Engineer: The target is Integration host factor-like helix-two turn-helix domain-containing protein, from unclassified Streptomyces.

Target sequence: MAMPVLTPAQRAEARRKAAAVRKERGELMAALKTGSLPLAALLERDDAVVGRIRLRRLVESLPGIGSVRAERLLAKLDISETRRIQGLGPNQRARLLALSPVRNGNRSGSVSLTGVGSR

Starting nanobody, numbered sequentially along the chain: QVQLQESGGGLVQAGGSLRLSCTTSGFFKFFQAPSWFRQAPGEEREFVGAIRREGDSTDYADSVKGRFTISRDNAKNTFYLQMNSLKTEDTAVYYCAASLRKSVRVTDPNDFKYWGQGTQVTVSS

Co-folded model of the target and the binder:
Amino acid sequence: MAMPVLTPAQRAEARRKAAAVRKERGELMAALKTGSLPLAALLERDDAVVGRIRLRRLVESLPGIGSVRAERLLAKLDISETRRIQGLGPNQRARLLALSPVRNGNRSGSVSLTGVGSR
Amino acid sequence: QVQLQESGGGLVQAGGSLRLSCTTSGFFKFFQAPSWFRQAPGEEREFVGAIRREGDSTDYADSVKGRFTISRDNAKNTFYLQMNSLKTEDTAVYYCAASLRKSVRVTDPNDFKYWGQGTQVTVSS
């Protein structure tokens, strides 16, 4: 009949940590949506903040992707849309990245030029 | 669009000081371990020091410990390398680097994807 009981301080800390995770995840997803954080960069995160994001939510947050286009991309991936990012194998991650190529002029050195001719 | 840009390099006498800056753009707030590396001619790129985002803990190569200090200013999207008591052996191109991985091994340049262009530091005798 023993139930683990968190102290009030432990519960408050757990809530604070959960809120911090949700806040950071929201910031990352907003940066993905605006294009200021490329998908490839987001997927470099190896912790639960990104790892627990569901595939559908991630695809819907790509720049310029609405619900209809998200459905087409998810179908091409042939991966469950409820799959979490942390559950993707290397080949599945590569397929995800291939469906949303990043258009920039420099993939090494982390330097991009913007404002010159759209692509 | 991510830019890392070093500044502050130059020529300095042995025993002198320099402060390098790495100014970032793009997604600076998400970097986990802003780091400095250096490369002398004919050598491999070597770790100098890092400052981790969480806890502001710092790590330094033994060869610079006690002489170099890393710091950051989040409001300016900038991190720094203060180099004191410079020796001729410190002559190198200095690079700033960054990673998004929480598990980054700061001493391994292959764990870093984002690099500046480098700034020359020359220490004359």
């Amino acid at each position: 009949m023993a139930m683990p009981v968190l102290t009030p301080a432990q519960r408050a800390e757990a809530r604070r940590k959960a809120a911090a995770v949700r806040k950071e995840r929201g910031e990352l997803m907003a940066a993905l949506k605006t294009g200021s954080l490329p998908l490839a960069a987001l997927l470099e995160r190896d912790d639960a903040v990104v790892g627990r994001i569901r595939l559908r939510r991630l695809v819907e947050s790509l720049p310029g992707i609405g619900s209809v286009r998200a459905e087409r991309l998810l179908a091409k991936l042939d991966i469950s849309e409820t799959r979490r990012i942390q559950g993707l194998g290397p080949n599945q991650r590569a397929r995800l990245l291939a469906l949303s190529p990043v258009r920039n002029g420099n993939r090494s050195g982390s330097v991009s030029l913007t404002g010159v001719g759209s692509r | 669009q991510v830019q890392l840009q070093e500044s502050g390099g130059g020529l300095v006498q042995a025993g002198g000081s320099l402060r390098l800056s790495c100014t970032t753009s793009g997604f600076f707030k998400f970097f986990q371990a802003p780091s400095w590396f250096r490369q002398a001619p004919g050598e491999e790129r070597e770790f100098v020091g890092a400052i981790r985002r969480e806890g502001d803990s710092t790590d330094y190569a033994d060869s610079v410990k006690g002489r170099f200090t890393i710091s950051r200013d989040n409001a300016k999207n900038t991190f720094y390398l203060q180099m004191n008591s410079l020796k001729t052996e410190d002559t190198a191109v200095y690079y700033c680097a960054a990673s998004l991985r929480k598990s980054v091994r700061v001493t391994d340049p292959n764990d870093f994807k984002y690099w500046g262009q480098g700034t020359q530091v020359t220490v004359s005798s």

Analyst: All the structures and binding effects here are computed predictions, and none is measured.

Engineer: Rate R101Y with K102P: helps, hurts, or neutral?

Analyst: Hurts, by prediction, so the start remains the running best. In the binder's CDR3, Tyr101 trades arginine's salt bridge to target Asp46 for contact with Glu44 and Asp46. Pro102 removes a positive charge near target Arg45, but loses a backbone hydrogen bond to Asp46. Proline lacks an amide hydrogen and constrains the loop, which may contribute.

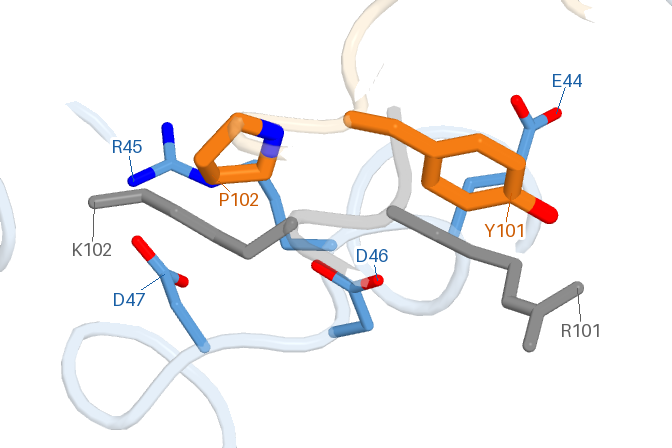
R101Y and K102P beside target Glu44 to Asp47, with old side chains gray, new ones orange and target residues blue. Dashes in these pictures mark polar contacts in a single prediction; the discussion ignores those that don't recur across predictions.

Engineer: Does the variant with L100D, R101K and Y114T bind less or more avidly than the running best?

Analyst: Far less avidly, the prediction says, and no reliable bound arrangement emerges. Binder Leu100 normally rests against target Ala41 and Glu44, while binder Tyr114 hydrogen-bonds to Glu44. Aspartate could repel that glutamate, and threonine may be too short to reach it.

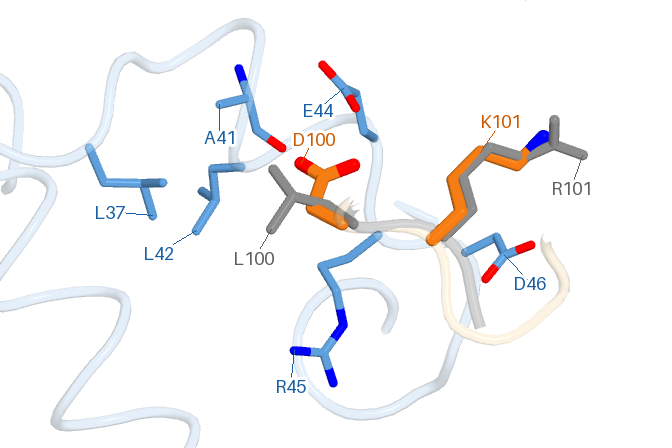
L100D and R101K laid onto the earlier pose, near target Ala41, Glu44, Arg45 and Asp46.

Engineer: Can I order K102R with Y114L without worrying about losing binding?

Analyst: No, predicted binding drops sharply, and the binder's placement becomes uncertain. Its Arg102 would keep a positive charge near target Arg45, while leucine has no hydroxyl to replace tyrosine's hydrogen bond with target Glu44.

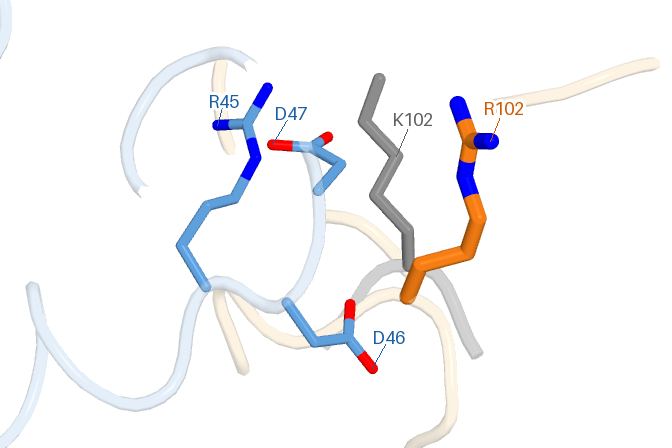
K102R beside target Arg45, Asp46 and Asp47.

Engineer: Is complex formation favored or disfavored by L100V with Y114L?

Analyst: Strongly disfavored in the prediction, again without a trustworthy structure. Valine may fall short of the target helix at Ala41 and Glu44. Three steps replacing binder Tyr114 now fare badly, suggesting it matters, although each includes another mutation.

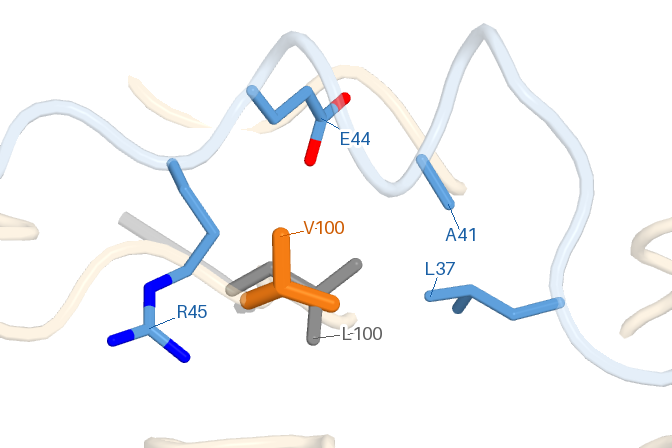
L100V near target Leu37, Ala41, Glu44 and Arg45.

Engineer: How do you rate R53K, G55D and K102S together?

Analyst: They help predicted binding, and all three carry forward. In the binder's CDR2, Lys53 keeps the salt bridge to target Glu24, and position 55 has no stable contact before or after. Binder Ser102 retains the backbone hydrogen bond to target Asp46 and contact with Asp47, without lysine's charge beside Arg45. Less repulsion is plausible, but the binder also shifts, and no mutation is isolated.

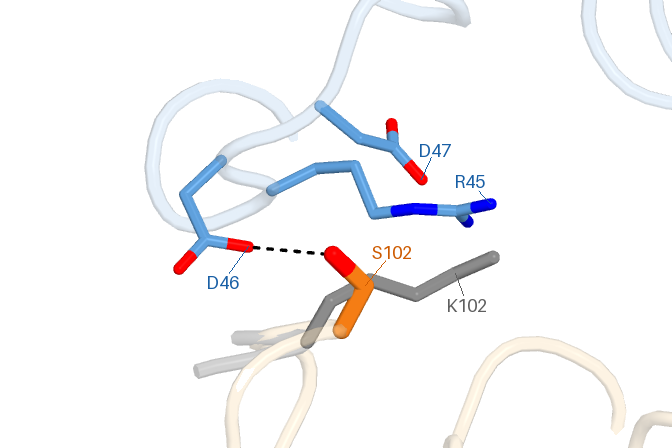
K102S beside target Arg45, Asp46 and Asp47.

Engineer: With F30V and K53R, does it bind less or more avidly than the running best?

Analyst: Far less avidly, as modelled. Phe30, in the binder's CDR1, spans target Glu27, Leu28, Ala31 and Leu37, whereas valine reaches only Leu28. The binder moves, and its Phe27 loses target Pro38 and Ala41. Binder Arg53 and Lys29 gain salt bridges to target Glu27, though Lys29 also nears the like-charged target Lys23. The new bridges apparently cannot replace the nonpolar contact.

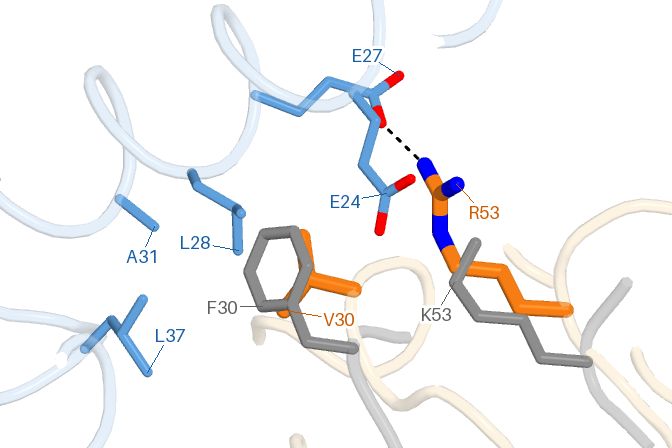
F30V and K53R near target Glu24, Glu27, Leu28, Ala31 and Leu37.

Engineer: Can I order P34Y with R101K without risking binding?

Analyst: Yes, binding is predicted to improve, and both join the running best. Binder position 34 makes no lasting target contact either way, and Lys101 still touches target Asp46 but loses the salt bridge. As the binder resettles, its Phe30 gains a backbone hydrogen bond to target Arg45, its Leu100 also meets Arg45, and its Ser102 leaves target Asp47. The benefit may come from that repositioning.

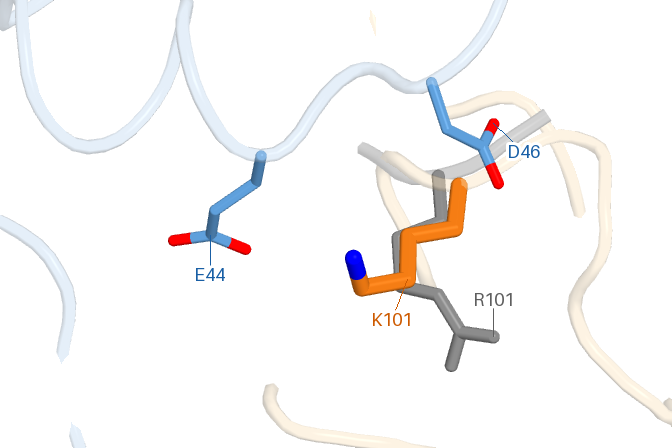
R101K beside target Glu44 and Asp46.

Engineer: Do S102K and F112W favor or disfavor complex formation?

Analyst: They disfavor it, by prediction. Binder Lys102 gains a salt bridge to target Asp47, but Trp112 loses the backbone hydrogen bond that Phe112 makes with target Arg119. The binder shifts, also breaking its Phe30 bond to target Arg45 and its Lys53 bridge to target Glu24. Those losses seem to outweigh the gain.

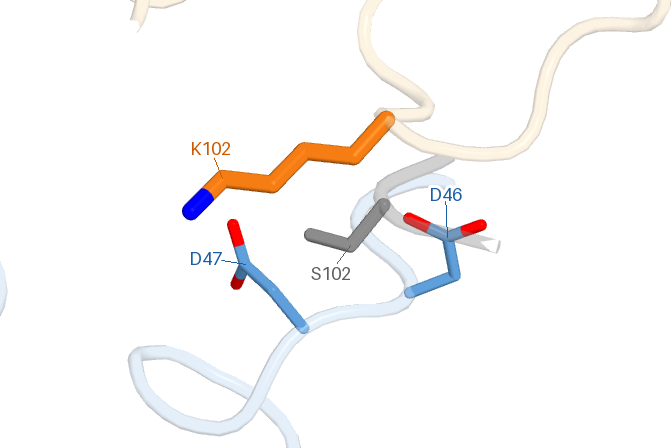
S102K beside target Asp46 and Asp47.

Engineer: Rate F30D, S103Y and K113L: helps, hurts, or neutral?

Analyst: Hurts badly in the prediction, leaving no dependable complex to inspect. Aspartate puts a charge where binder Phe30 covers a largely nonpolar patch. Tyrosine may disrupt binder Ser103's hydrogen bonds to target Asp46, and leucine cannot reproduce binder Lys113's salt bridge to target Glu44. Any of these could contribute.

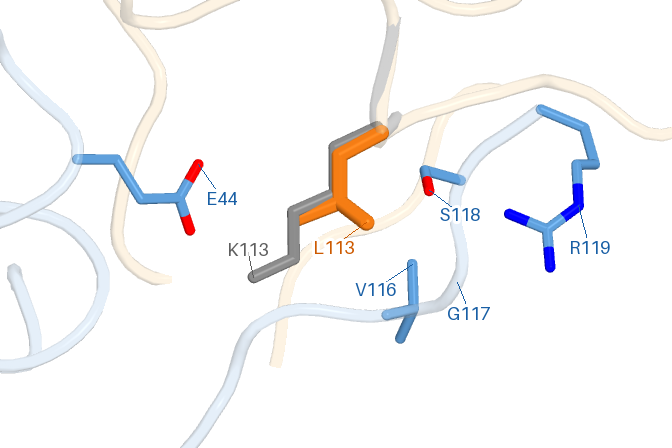
K113L laid onto the earlier pose, near target Glu44 and Val116 to Arg119.

Engineer: Does the L100K and P109Y variant bind less or more avidly?

Analyst: Far less avidly is the prediction, with no clear docking position. Binder Leu100 lies against target Ala41, Glu44 and Arg45, while binder Pro109 only grazes target Arg119. Lysine might pair with Glu44, but partly burying its charge beside Arg45 could be costly. Replacing proline might also reshape CDR3.

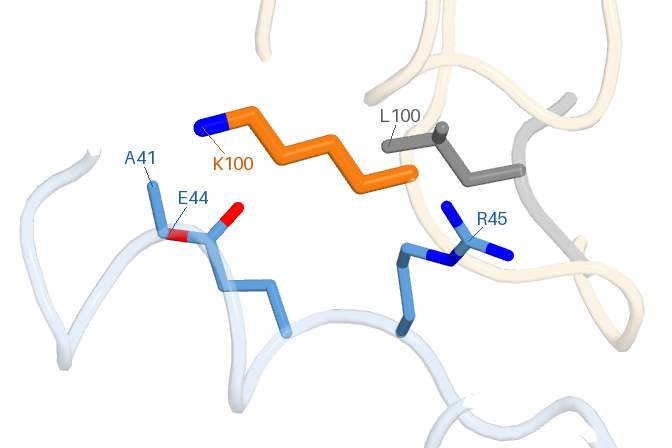
L100K beside target Ala41, Glu44 and Arg45.

Engineer: Can I order F28G with S57R and expect to keep binding?

Analyst: Yes, computed binding improves, making this the running best. Neither binder position holds a steady target contact before or after, so direct contacts don't explain the gain. The binder does shift, and glycine might give CDR1 more freedom, but that is conjecture.

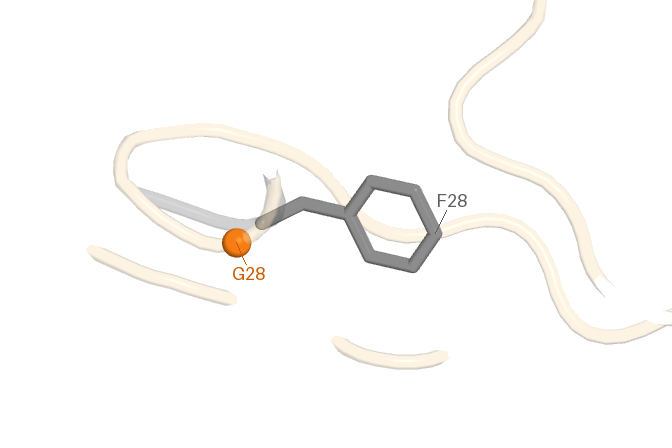
F28G, with no target residue close enough to be drawn.

Engineer: Is complex formation favored or disfavored by F27R with F30I?

Analyst: Heavily disfavored, as modelled. Binder Phe27 covers target Leu37, Pro38 and Ala41. Arginine keeps Pro38 and hydrogen-bonds to the backbone of target Ser36, but gives up the other two. Binder Ile30 touches only target Leu37, losing the helix contacts and the bond to Arg45. Binder Lys101 gains a hydrogen bond to target Glu44's backbone, while binder Lys53 approaches the positive Arg45. This surface seems to prefer broad aromatic rings.

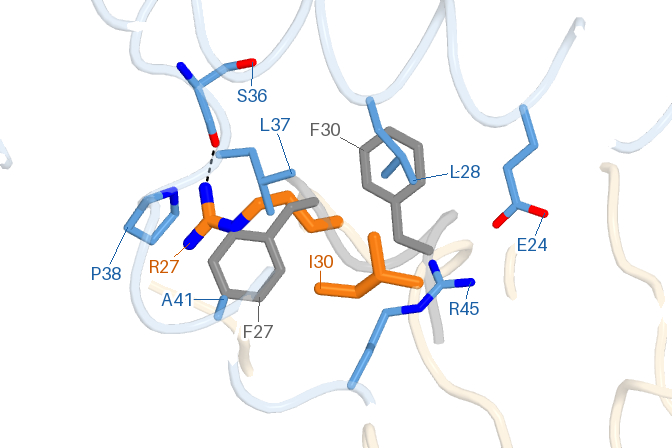
F27R and F30I near target Leu28, Ser36, Leu37, Pro38, Ala41 and Arg45.

Engineer: Do K53R and L100F help, hurt, or make no difference?

Analyst: They hurt predicted binding. Either residue at binder position 53 only brushes target Glu24, and Phe100 meets the same target Ala41, Glu44 and Arg45 as leucine. The contacts leave the drop unexplained, though a rigid ring may fit less comfortably.

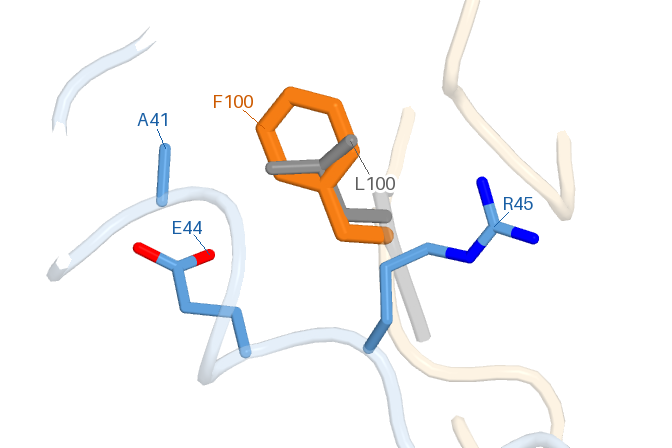
L100F beside target Ala41, Glu44 and Arg45.

Engineer: With F30E and K113H, is binding less or more avid than for the running best?

Analyst: Much less avid, by prediction. Binder Glu30 gains a salt bridge to target Arg45, but loses the ring's contacts and sits near the like-charged target Glu24. Binder His113 makes a hydrogen bond to target Glu44 in place of a salt bridge. New contacts from binder Lys101 to Glu44 apparently don't compensate.

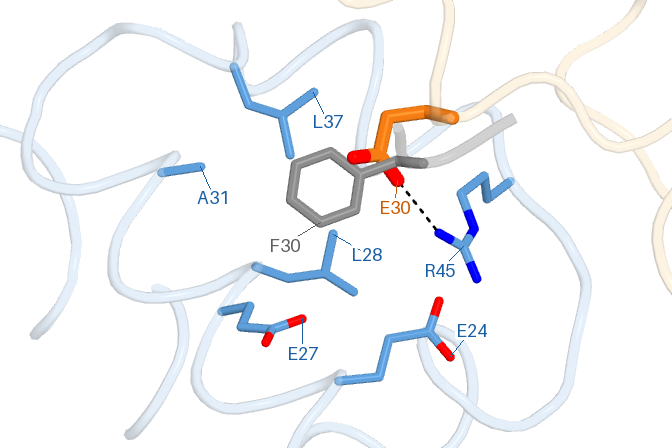
F30E among target Glu24, Glu27, Leu28, Ala31, Leu37 and Arg45.

Engineer: Can I order F30I with L100Y without fear of losing binding?

Analyst: No, expect a large drop. In the shifted complex, binder Tyr100 keeps leucine's target neighbors, but binder Ile30 touches only target Leu37 and Arg45. It loses target Glu27, Leu28 and Ala31, along with the backbone hydrogen bond. Uncovering that helix is a likely cost, and tyrosine's bulk may add to it.

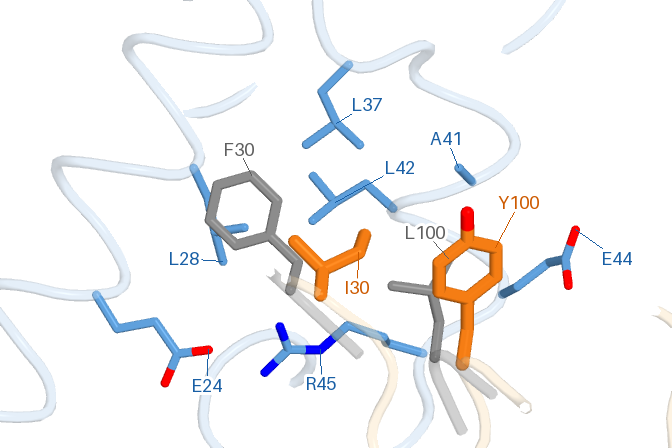
F30I and L100Y near target Leu28, Leu37, Ala41, Glu44 and Arg45.

Engineer: Which design is best overall?

Analyst: The one carrying F28G, P34Y, R53K, G55D, S57R, R101K and K102S. It is predicted to bind far better than the start, and its interface is modelled with confidence.

Final sequence: QVQLQESGGGLVQAGGSLRLSCTTSGFGKFFQAYSWFRQAPGEEREFVGAIRKEDDRTDYADSVKGRFTISRDNAKNTFYLQMNSLKTEDTAVYYCAASLKSSVRVTDPNDFKYWGQGTQVTVSS

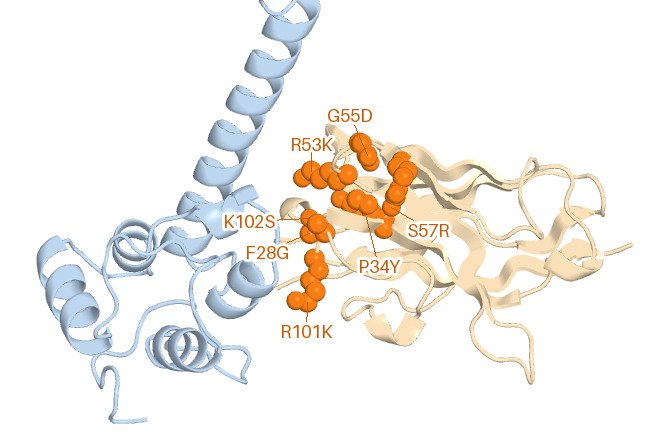
The whole final complex, with the target pale blue, the binder pale orange and side chains that differ from the start as orange spheres.

Engineer: What does this target want from a binder?

Analyst: The predictions favor nonpolar cover beside a polar grip. In CDR1, that means aromatic Phe27 over target Leu37, Pro38 and Ala41, and Phe30 over target Glu27, Leu28, Ala31 and Leu37. In CDR3, it means a medium-sized aliphatic Leu100 against target Ala41, Glu44 and Arg45. That arginine also touches binder Gln32 and forms a backbone hydrogen bond with binder Phe30.

For the polar grip, they favor small Ser102 and Ser103 hydrogen-bonding to target Asp46, with positive Lys113 and hydroxyl-bearing Tyr114 holding target Glu44.

They disfavor variants that shrink or charge binder position 30, replace Leu100 or Tyr114, or put proline or a positive residue at 102. Because the mutations come in groups, these preferences are inferences. Every predicted gain keeps binder Phe27, Phe30, Leu100 and Tyr114, so the predictions favor adjusting the residues around them over trading their contacts for extra salt bridges.